Student: The target is an acyl carrier protein from Algibacter: MNDIILKYIKEDLLNNEIEDDFDDSEDLLGGGILDSLGMVQLIAFVENEFKIQVGPEDMIIENFMTVGHIVNYIKGK

The starting antibody Fv, numbered sequentially along each chain, is: VH: EVQLVESGAEVKKPGSSVKVSCKASGGTGSNYEDSWVRQAPGQGLEWMGGIVTIFDAANYAQKFQGRVTITADRSTSTVYMELSGLRSEDTAVYYCARMNVLETGIFIDLWGRGTLVTVSS VL: QSVLTQPPSASGTPGQRVTISCSGSSSIIEKNEVYWYQQLPGTAPKLLIYRDNKLPSGVPDRFSGSKSGTSASLAISGLRSEDEADYYCATFGNSSKDYVFGGGTKLTVL

The predicted pose of the binder on its target:
């Protein structure tokens, strides 16, 4: 899961144009890796790729702050 | 089904501000941006900006930067657009619109009925 | 400056095929998906074509979209009087975060 999500962020959302590499512990929005629209695109990718639905009550930054948090959220579904 | 309802029509004087609301009702889902699009009489559609409500983050078209403020109240499912320094050319129908955000595309698929703002002296 | 250019007007007679063009740069048209909106007189716009050539539920298949290079095209076959409307192309600029509309085309059915 981590590698699939990291690959999507790095290749598709950032177009392989990153200054510093990052792992599954980096704060995506607060660390400036993604903007808010990029975060929504990532959530849409996760829903489609892993066949889950993120409801309104789960749309909190704590579930999606890092790739690690996203993987944990997916596993709890 | 989601429905978008704008606040009622307004008449404003030049130099003042207007704040229009858009209430969303029905539906669920989280992968959207709520936007404002205006249309002056006899003219085309003009995207003004939008907000990703879950992150409280607004984006503005360059033309409106500094004049428009878009905010959201998540407890009432309401989005607001405030336009300042009104001029006669700001007379238009103002639509709220929902942008569907997919991994492969971002597009408006839901429109409100629009509300008329008239700027006259 | 992302500008989508449409002819200001188009016309046809019932039963004919009409096309409406939408021109831009390759960085706008080729790299982004093109959407089309229909606005009937006195109403809000509605989505007509998404992702270049796909039809939402409820849109008749006599509407079609295509894209090549710096141009996109909306085609209406079997033209009807109820197709008299304004038509807008649109794209989303991913880097600018702008949703851009073309200037619109007024279609008259003679």
């Amino acid at each position: 899961m981590n590698d699939i999500i990291l690959k999507y962020i790095k290749e598709d959302l950032l177009n392989n144009e990153i200054e510093d590499d990052f792992d599954d512990s980096e704060d995506l929005l607060g660390g400036g890796i993604l903007d808010s629209l990029g975060m929504v695109q990532l959530i849409a990718f996760v829903e489609n790729e892993f066949k889950i639905q993120v409801g309104p009550e789960d749309m909190i930054i704590e579930n999606f702050m890092t790739v690690g948090h996203i993987v944990n959220y997916i596993k709890g579904k | 089904e989601v429905q978008l309802v704008e606040s009622g029509a307004e008449v404003k004087k030049p130099g003042s501000s207007v704040k229009v609301s858009c209430k969303a009702s029905g539906g669920t889902g989280s992968n959207y941006e709520d936007s404002w699009v205006r249309q002056a009489p006899g003219q085309g559609l003009e995207w003004m900006g939008g907000i990703v409500t879950i992150f409280d983050a607004a984006n503005y078209a360059q033309k409106f930067q500094g004049r428009v403020t878009i905010t959201a109240d998540r407890s009432t499912s309401t989005v607001y657009m405030e336009l300042s320094g009104l001029r006669s050319e700001d007379t238009a129908v103002y639509y709220c619109a929902r942008m569907n955000v997919l991994e492969t595309g971002i597009f408006i698929d839901l429109w409100g009925r629009g509300t008329l703002v008239t700027v006259s002296s | 400056q992302s500008v989508l250019t449409q002819p200001p007007s188009a016309s046809g007679t019932p039963g004919q095929r009409v096309t409406i063009s939408c021109s831009g740069s390759s960085s706008i048209i080729e790299k982004n998906e093109v959407y089309w909106y229909q606005q009937l007189p006195g109403t809000a716009p509605k989505l007509l074509i998404y992702r270049d050539n796909k039809l939402p539920s409820g849109v008749p298949d006599r509407f079609s979209g295509s894209k090549s290079g710096t141009s996109a095209s909306l085609a209406i076959s079997g033209l009807r009087s109820e197709d008299e409307a304004d038509y807008y192309c649109a794209t989303f600029g991913n880097s600018s975060k702008d949703y851009v509309f073309g200037g619109g085309t007024k279609l008259t059915v003679l």

Tutor: The structures and binding effects here are model predictions, and experiments might show something different.

Student: Suppose the first trial introduces heavy S30I and V101I. What happens to binding?

Tutor: It probably weakens. Heavy Ser30 rests against target Met59, and heavy Val101 against target Val40 and Gln41. With both enlarged, the complex has no reliable pose, so neither swap can be singled out. The parent sequence, meaning the best so far, stays.

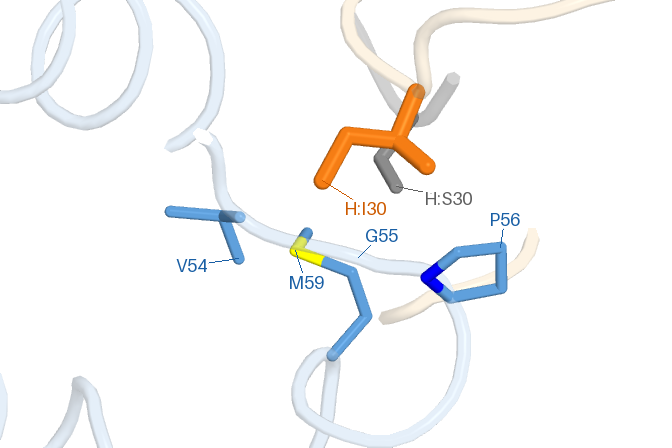
Heavy S30I near target Pro56 and Met59, with the old side chain gray, the new one orange and target residues blue. Each close-up shows one of several predicted models, with close polar atoms joined by dashes; only those that persist from model to model count as bonds in the text.

Student: Do heavy S30V and E103P help or hurt?

Tutor: They help, by prediction, and both carry forward. Val30 in CDR-H1 touches target Pro56 as well as Met59. In CDR-H3, Pro103 gives up glutamate's hydrogen bond to target Asn48 but keeps Phe45, adds packing on Tyr8 and Ala44, and bonds to Tyr8 through its backbone. Both plausibly suit these nonpolar patches, though their contributions can't be separated.

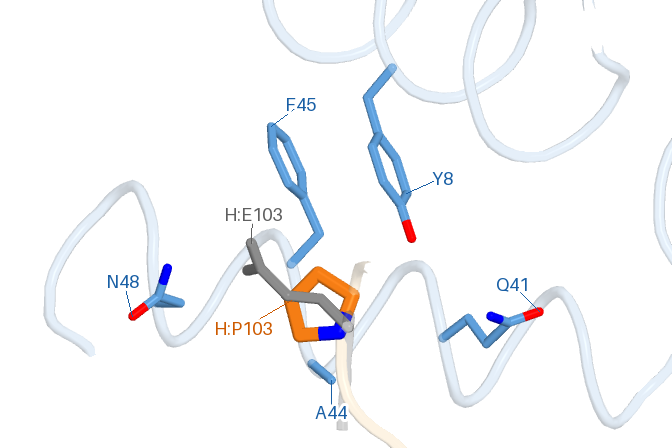
Heavy E103P beside target Tyr8, Ala44, Phe45 and Asn48.

Student: Would heavy V30L make the binder better?

Tutor: Probably not; it looks unchanged. Leucine keeps target Pro56 and loses Met59, so extra length seems to buy nothing. Val30 stays.

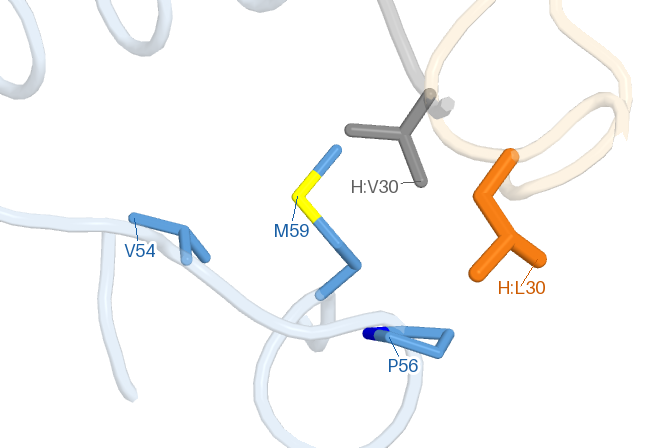
Heavy V30L near target Pro56 and Met59.

Student: Suppose heavy P103L goes in. What happens?

Tutor: Binding likely weakens sharply, and no dependable pose emerges. Proline's ring may hold the loop in shape against target Tyr8, Ala44 and Phe45, something leucine cannot do despite being nonpolar. Pro103 stays.

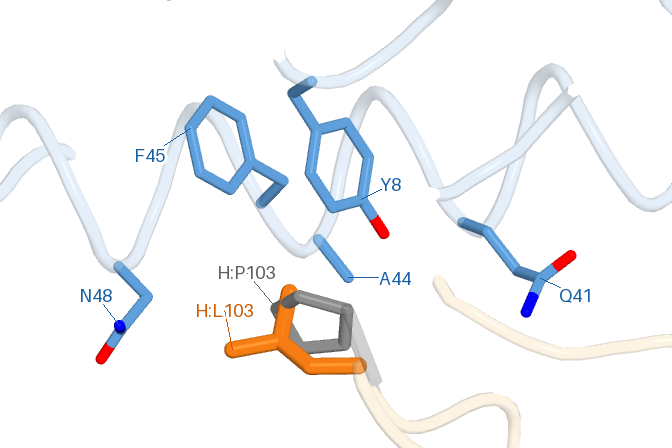
Heavy P103L with target Tyr8, Ala44 and Phe45.

Student: Does heavy N31H help or hurt?

Tutor: Neither, as modelled. Histidine can donate a hydrogen bond as asparagine does, and both bond to target Glu47 while touching Ala44. The parent sequence keeps Asn31.

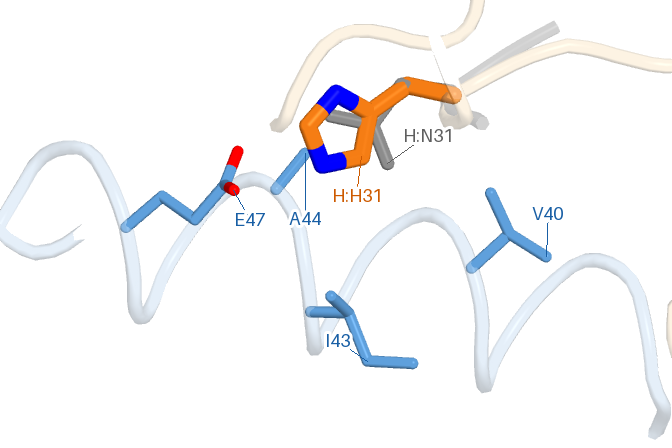
Heavy N31H beside target Ala44 and Glu47.

Student: Would light K97R improve things?

Tutor: Probably, yes. In the parent sequence, this CDR-L3 lysine merely lies against target Asp35, whereas arginine forms a salt bridge. Its broad, positively charged tip may meet the carboxylate more easily. Arg97 carries forward.

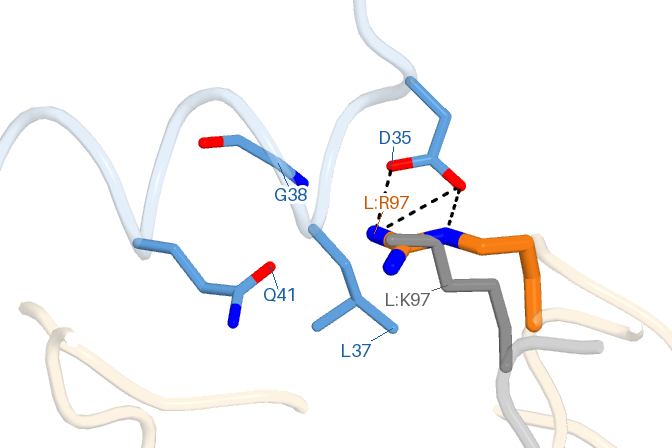
Light K97R near target Asp35 and Gln41.

Student: Suppose the next trial is heavy E33A. What happens to binding?

Tutor: It likely improves, so Ala33 is kept. Glu33 presses against target Leu37, which alanine only grazes. Elsewhere, heavy Asn59 gains contact with Leu37, light Asn94 bonds to the target's Asp12 backbone, and light Ser95 to target Asn15. Removing a charge beside a greasy side chain may let the surfaces settle together.

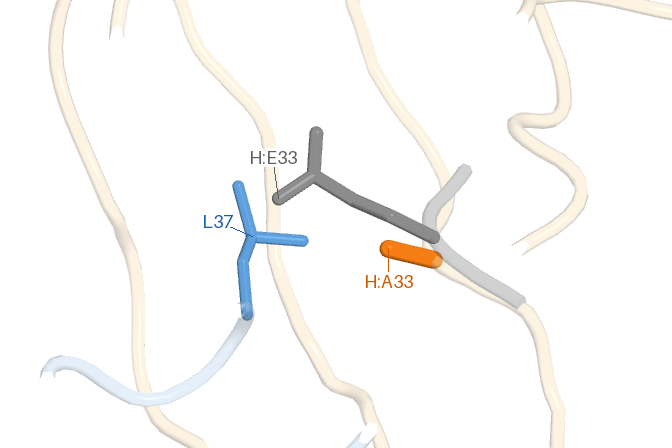
Heavy E33A next to target Leu37.

Student: Does light R97L help or hurt?

Tutor: It is predicted to hurt badly. Arginine now has both the target Asp35 salt bridge and a hydrogen bond to Gln41; leucine just touches Asp35, leaving its charge unanswered. Heavy Asn31 also loses target Glu47, among other losses, and new heavy-chain backbone bonds to Gln41 apparently don't compensate. Arg97 stays.

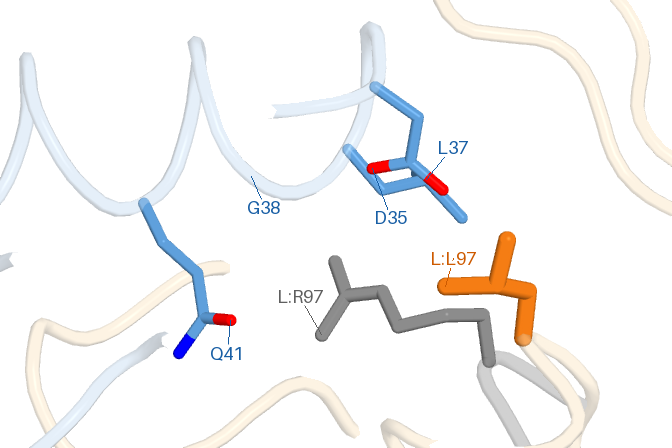
Light R97L near target Asp35 and Gln41.

Student: Would heavy N31D, F55R and N59F with light N94D make a better binder?

Tutor: Probably not; it looks far worse, with no trustworthy pose, and all are dropped. In the parent sequence, heavy Asn31 bonds to target Glu47, heavy Asn59 to Ser36, and light Asn94 to Asp12's backbone and Asn15. Aspartates could be repelled near those acids, and phenylalanine can't hydrogen-bond to Ser36. Heavy Arg55 would also bring charge to the target's oily Met39, Ile43 and Met59. Any of these could be responsible.

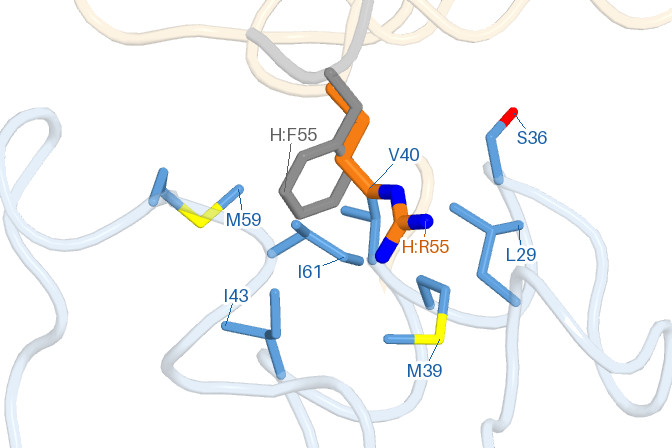
Heavy F55R, laid onto the earlier design's pose, among target Met39, Ile43 and Met59.

Student: Suppose heavy V30I, I54P, A57S and L102T arrive together. What then?

Tutor: Binding likely improves, and all four carry forward. Ile30 adds target Val54 to Pro56 and Met59, while Pro54 preserves isoleucine's contact with Met59. Ser57 adds a side-chain hydrogen bond to target Ser36. Thr102 bonds through its backbone to target Gln41, which leucine only brushes. Heavy framework Arg74 also reaches the target's Pro56 backbone. The credit belongs to the group.

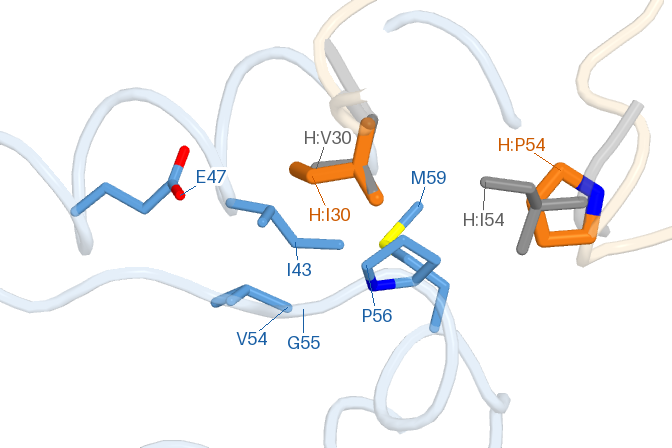
Heavy V30I and I54P around target Val54, Pro56 and Met59.

Student: Do heavy P54V and P103H help or hurt?

Tutor: They hurt, in the prediction. Valine still touches target Met59, and histidine keeps proline's contacts while adding Asn48. Yet heavy Phe55 loses target Ile60, and heavy Arg74 and Thr102 lose their hydrogen bonds. Perhaps one or both prolines help position their neighbors. Both stay.

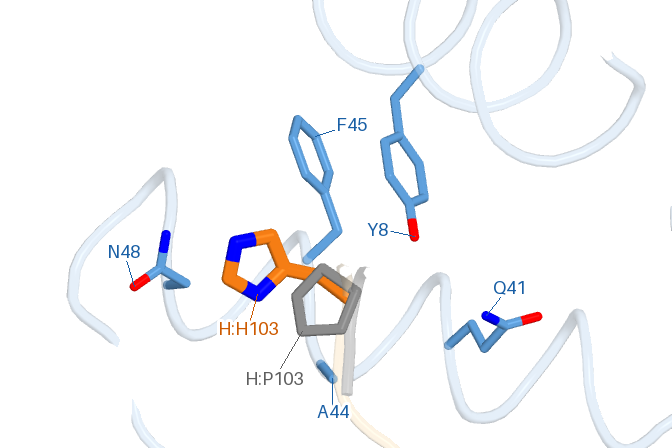
Heavy P103H with target Tyr8, Phe45 and Asn48.

Student: Would heavy N59E and P103I be an improvement?

Tutor: Probably not; the pair looks worse and is discarded. Glu59 keeps asparagine's contacts with target Ser36 and Leu37 and adds a bond to Ser36's backbone, but brings negative charge close to Asp35. Ile103 keeps proline's contacts and adds target Asn48. Repulsion or a looser loop could outweigh those gains.

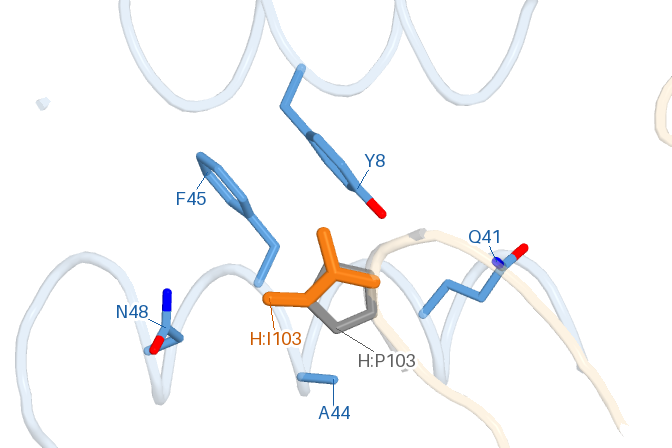
Heavy P103I with target Tyr8, Phe45 and Asn48.

Student: Suppose heavy I106E is introduced. What happens?

Tutor: Binding probably weakens greatly. This CDR-H3 isoleucine packs against target Leu37 and Gln41, and glutamate keeps only Leu37. Heavy Phe55 also shifts from target Ile43 and Met59 toward Ser36 and Val40. Covering Leu37 with a charged group is presumably costly. Ile106 stays.

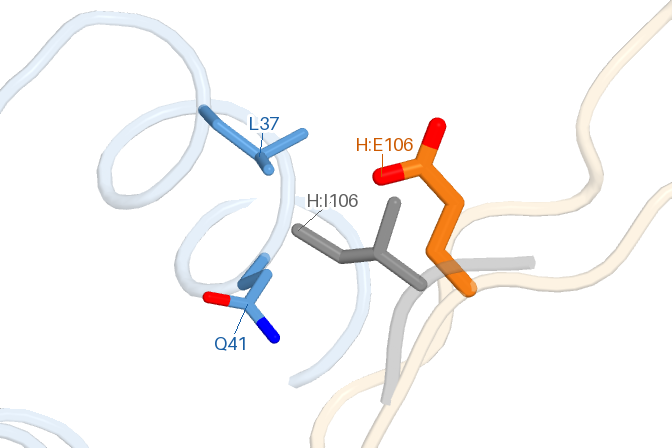
Heavy I106E beside target Leu37 and Gln41.

Student: Do heavy T102Y and light R97L help or hurt?

Tutor: They are expected to hurt severely, and neither is kept. Tyrosine preserves threonine's backbone bond to target Gln41, but leucine loses arginine's bonds to Asp35 and Gln41 and finds no stable partner. Light R97L alone already carries a large predicted cost, so tyrosine's effect is unclear.

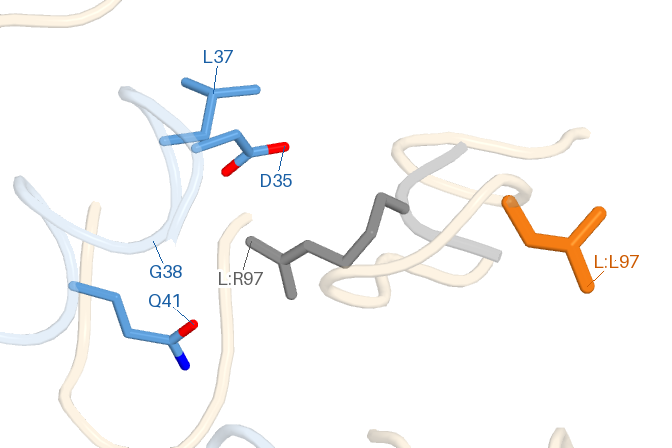
Light R97L with target Asp35, Leu37 and Gln41.

Student: Would light F92L make the binder better?

Tutor: Probably not; it looks worse. The CDR-L3 phenylalanine lies against target Leu37, while the smaller leucine only skims Gln41. Heavy Asn59 loses Leu37 too, and light Asn94 its bond to target Asp12, although light Arg97 gains one to Leu13's backbone. The ring seems needed to reach Leu37, and it stays.

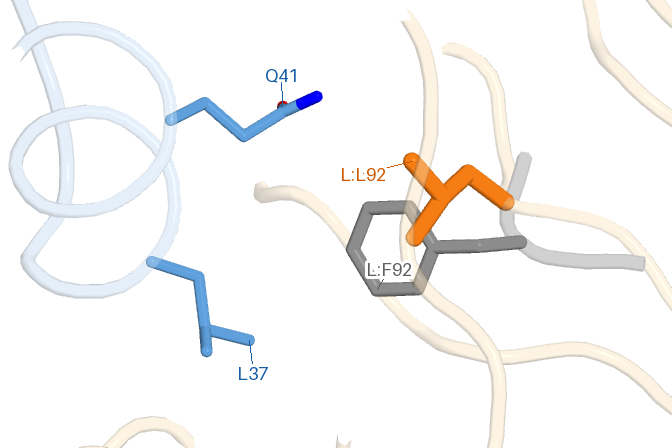
Light F92L near target Leu37 and Gln41.

Student: Suppose heavy S57A restores the alanine. What happens to binding?

Tutor: Probably little change at all. The side-chain hydrogen bond to target Ser36 disappears but the backbone one survives, suggesting that the hydroxyl contributes little. The parent sequence keeps Ser57.

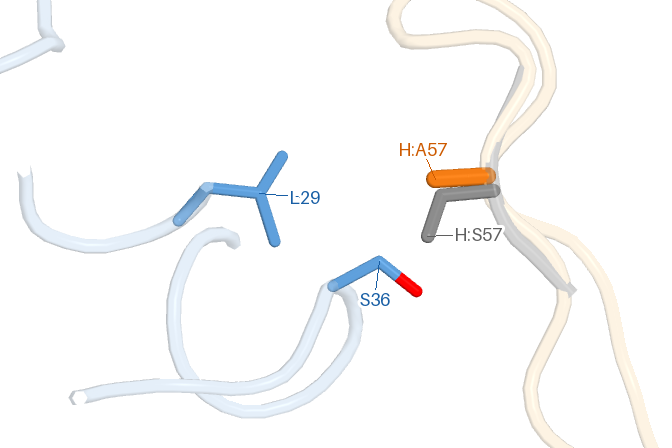
Heavy S57A beside target Leu29 and Ser36.

Student: Do heavy F55L and T102N help or hurt?

Tutor: They hurt, as computed, and are dropped. Phe55 in CDR-H2 spans target Met39, Ile43, Met59, Ile60 and Ile61, whereas leucine reaches only Met59. Asn102 retains the backbone bond to target Gln41. Lost hydrophobic packing is the likelier cause, though this trial doesn't isolate it.

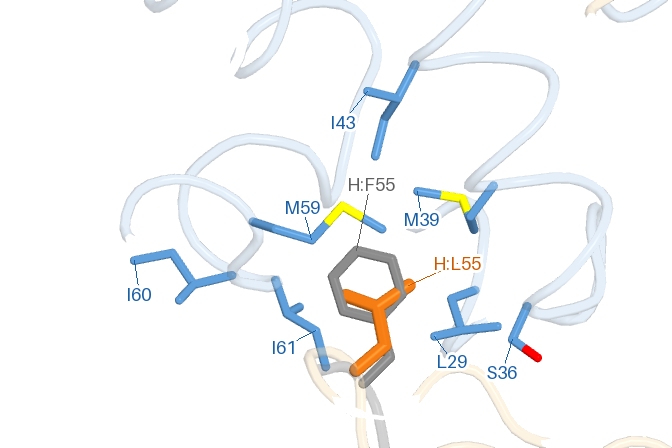
Heavy F55L among target Met39, Ile43, Met59, Ile60 and Ile61.

Student: Would heavy N31F, F55V and T104Y with light R97K make the binder better?

Tutor: Probably not; it looks far worse, and its pose is uncertain. Phe31 can't donate asparagine's hydrogen bond to target Glu47, and Val55 is much smaller than the ring it replaces. Tyr104 adds bulk where threonine hardly meets target Gln41, and Lys97 undoes a favorable swap at target Asp35. The blame can't be divided, and the parent sequence stands.

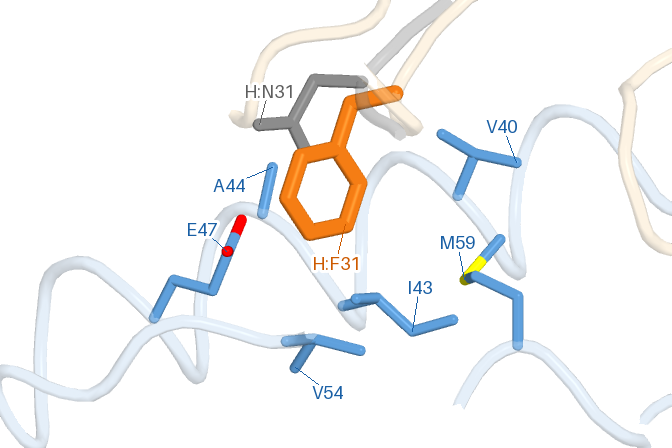
Heavy N31F, laid onto the earlier design's pose, near target Ala44 and Glu47.

Student: Which design comes out best overall?

Tutor: The one with heavy S30I, E33A, I54P, A57S, L102T and E103P plus light K97R. It is predicted to bind far better than the start, with a confidently modelled interface.

Its sequence is: VH: EVQLVESGAEVKKPGSSVKVSCKASGGTGINYADSWVRQAPGQGLEWMGGIVTPFDSANYAQKFQGRVTITADRSTSTVYMELSGLRSEDTAVYYCARMNVTPTGIFIDLWGRGTLVTVSS VL: QSVLTQPPSASGTPGQRVTISCSGSSSIIEKNEVYWYQQLPGTAPKLLIYRDNKLPSGVPDRFSGSKSGTSASLAISGLRSEDEADYYCATFGNSSRDYVFGGGTKLTVL

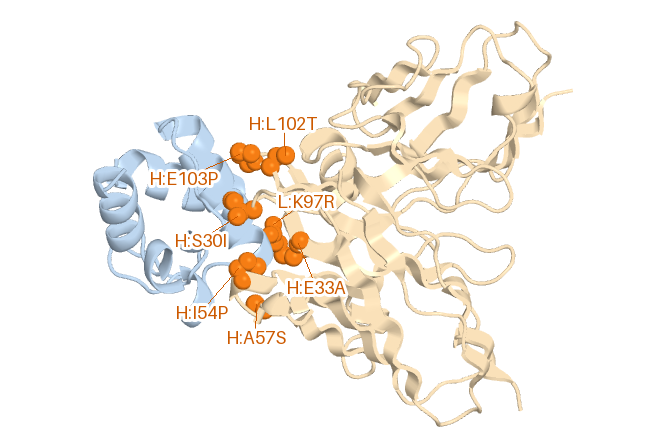
The final complex, with the target pale blue, the binder pale orange and side chains that differ from the start as orange spheres.

Student: What does this target want from a binder?

Tutor: The predictions favor nonpolar cover for its hydrophobic patches. Heavy Phe55 supplies a large ring against target Met39, Ile43 and Met59 through Ile61, with heavy Ile30 and Pro54 also meeting Met59. Heavy Ile106 and light Phe92 cover target Leu37, with a small, uncharged heavy Ala33 alongside. Heavy Val52 and Val101 meet target Val40, and designs fare best with heavy Pro103 against target Tyr8 and Phe45.

The target's acids call for complementary partners: arginine at light 97 for Asp35, and a hydrogen-bond donor at heavy 31 for Glu47. Heavy 57 and 102 bond through their backbones and appear less demanding about side chains.

The predictions argue against negative charge near target Leu37 or Asp35, shrinking the aromatic rings, and replacing light Arg97 or heavy Pro103, even where a substitute makes more contacts.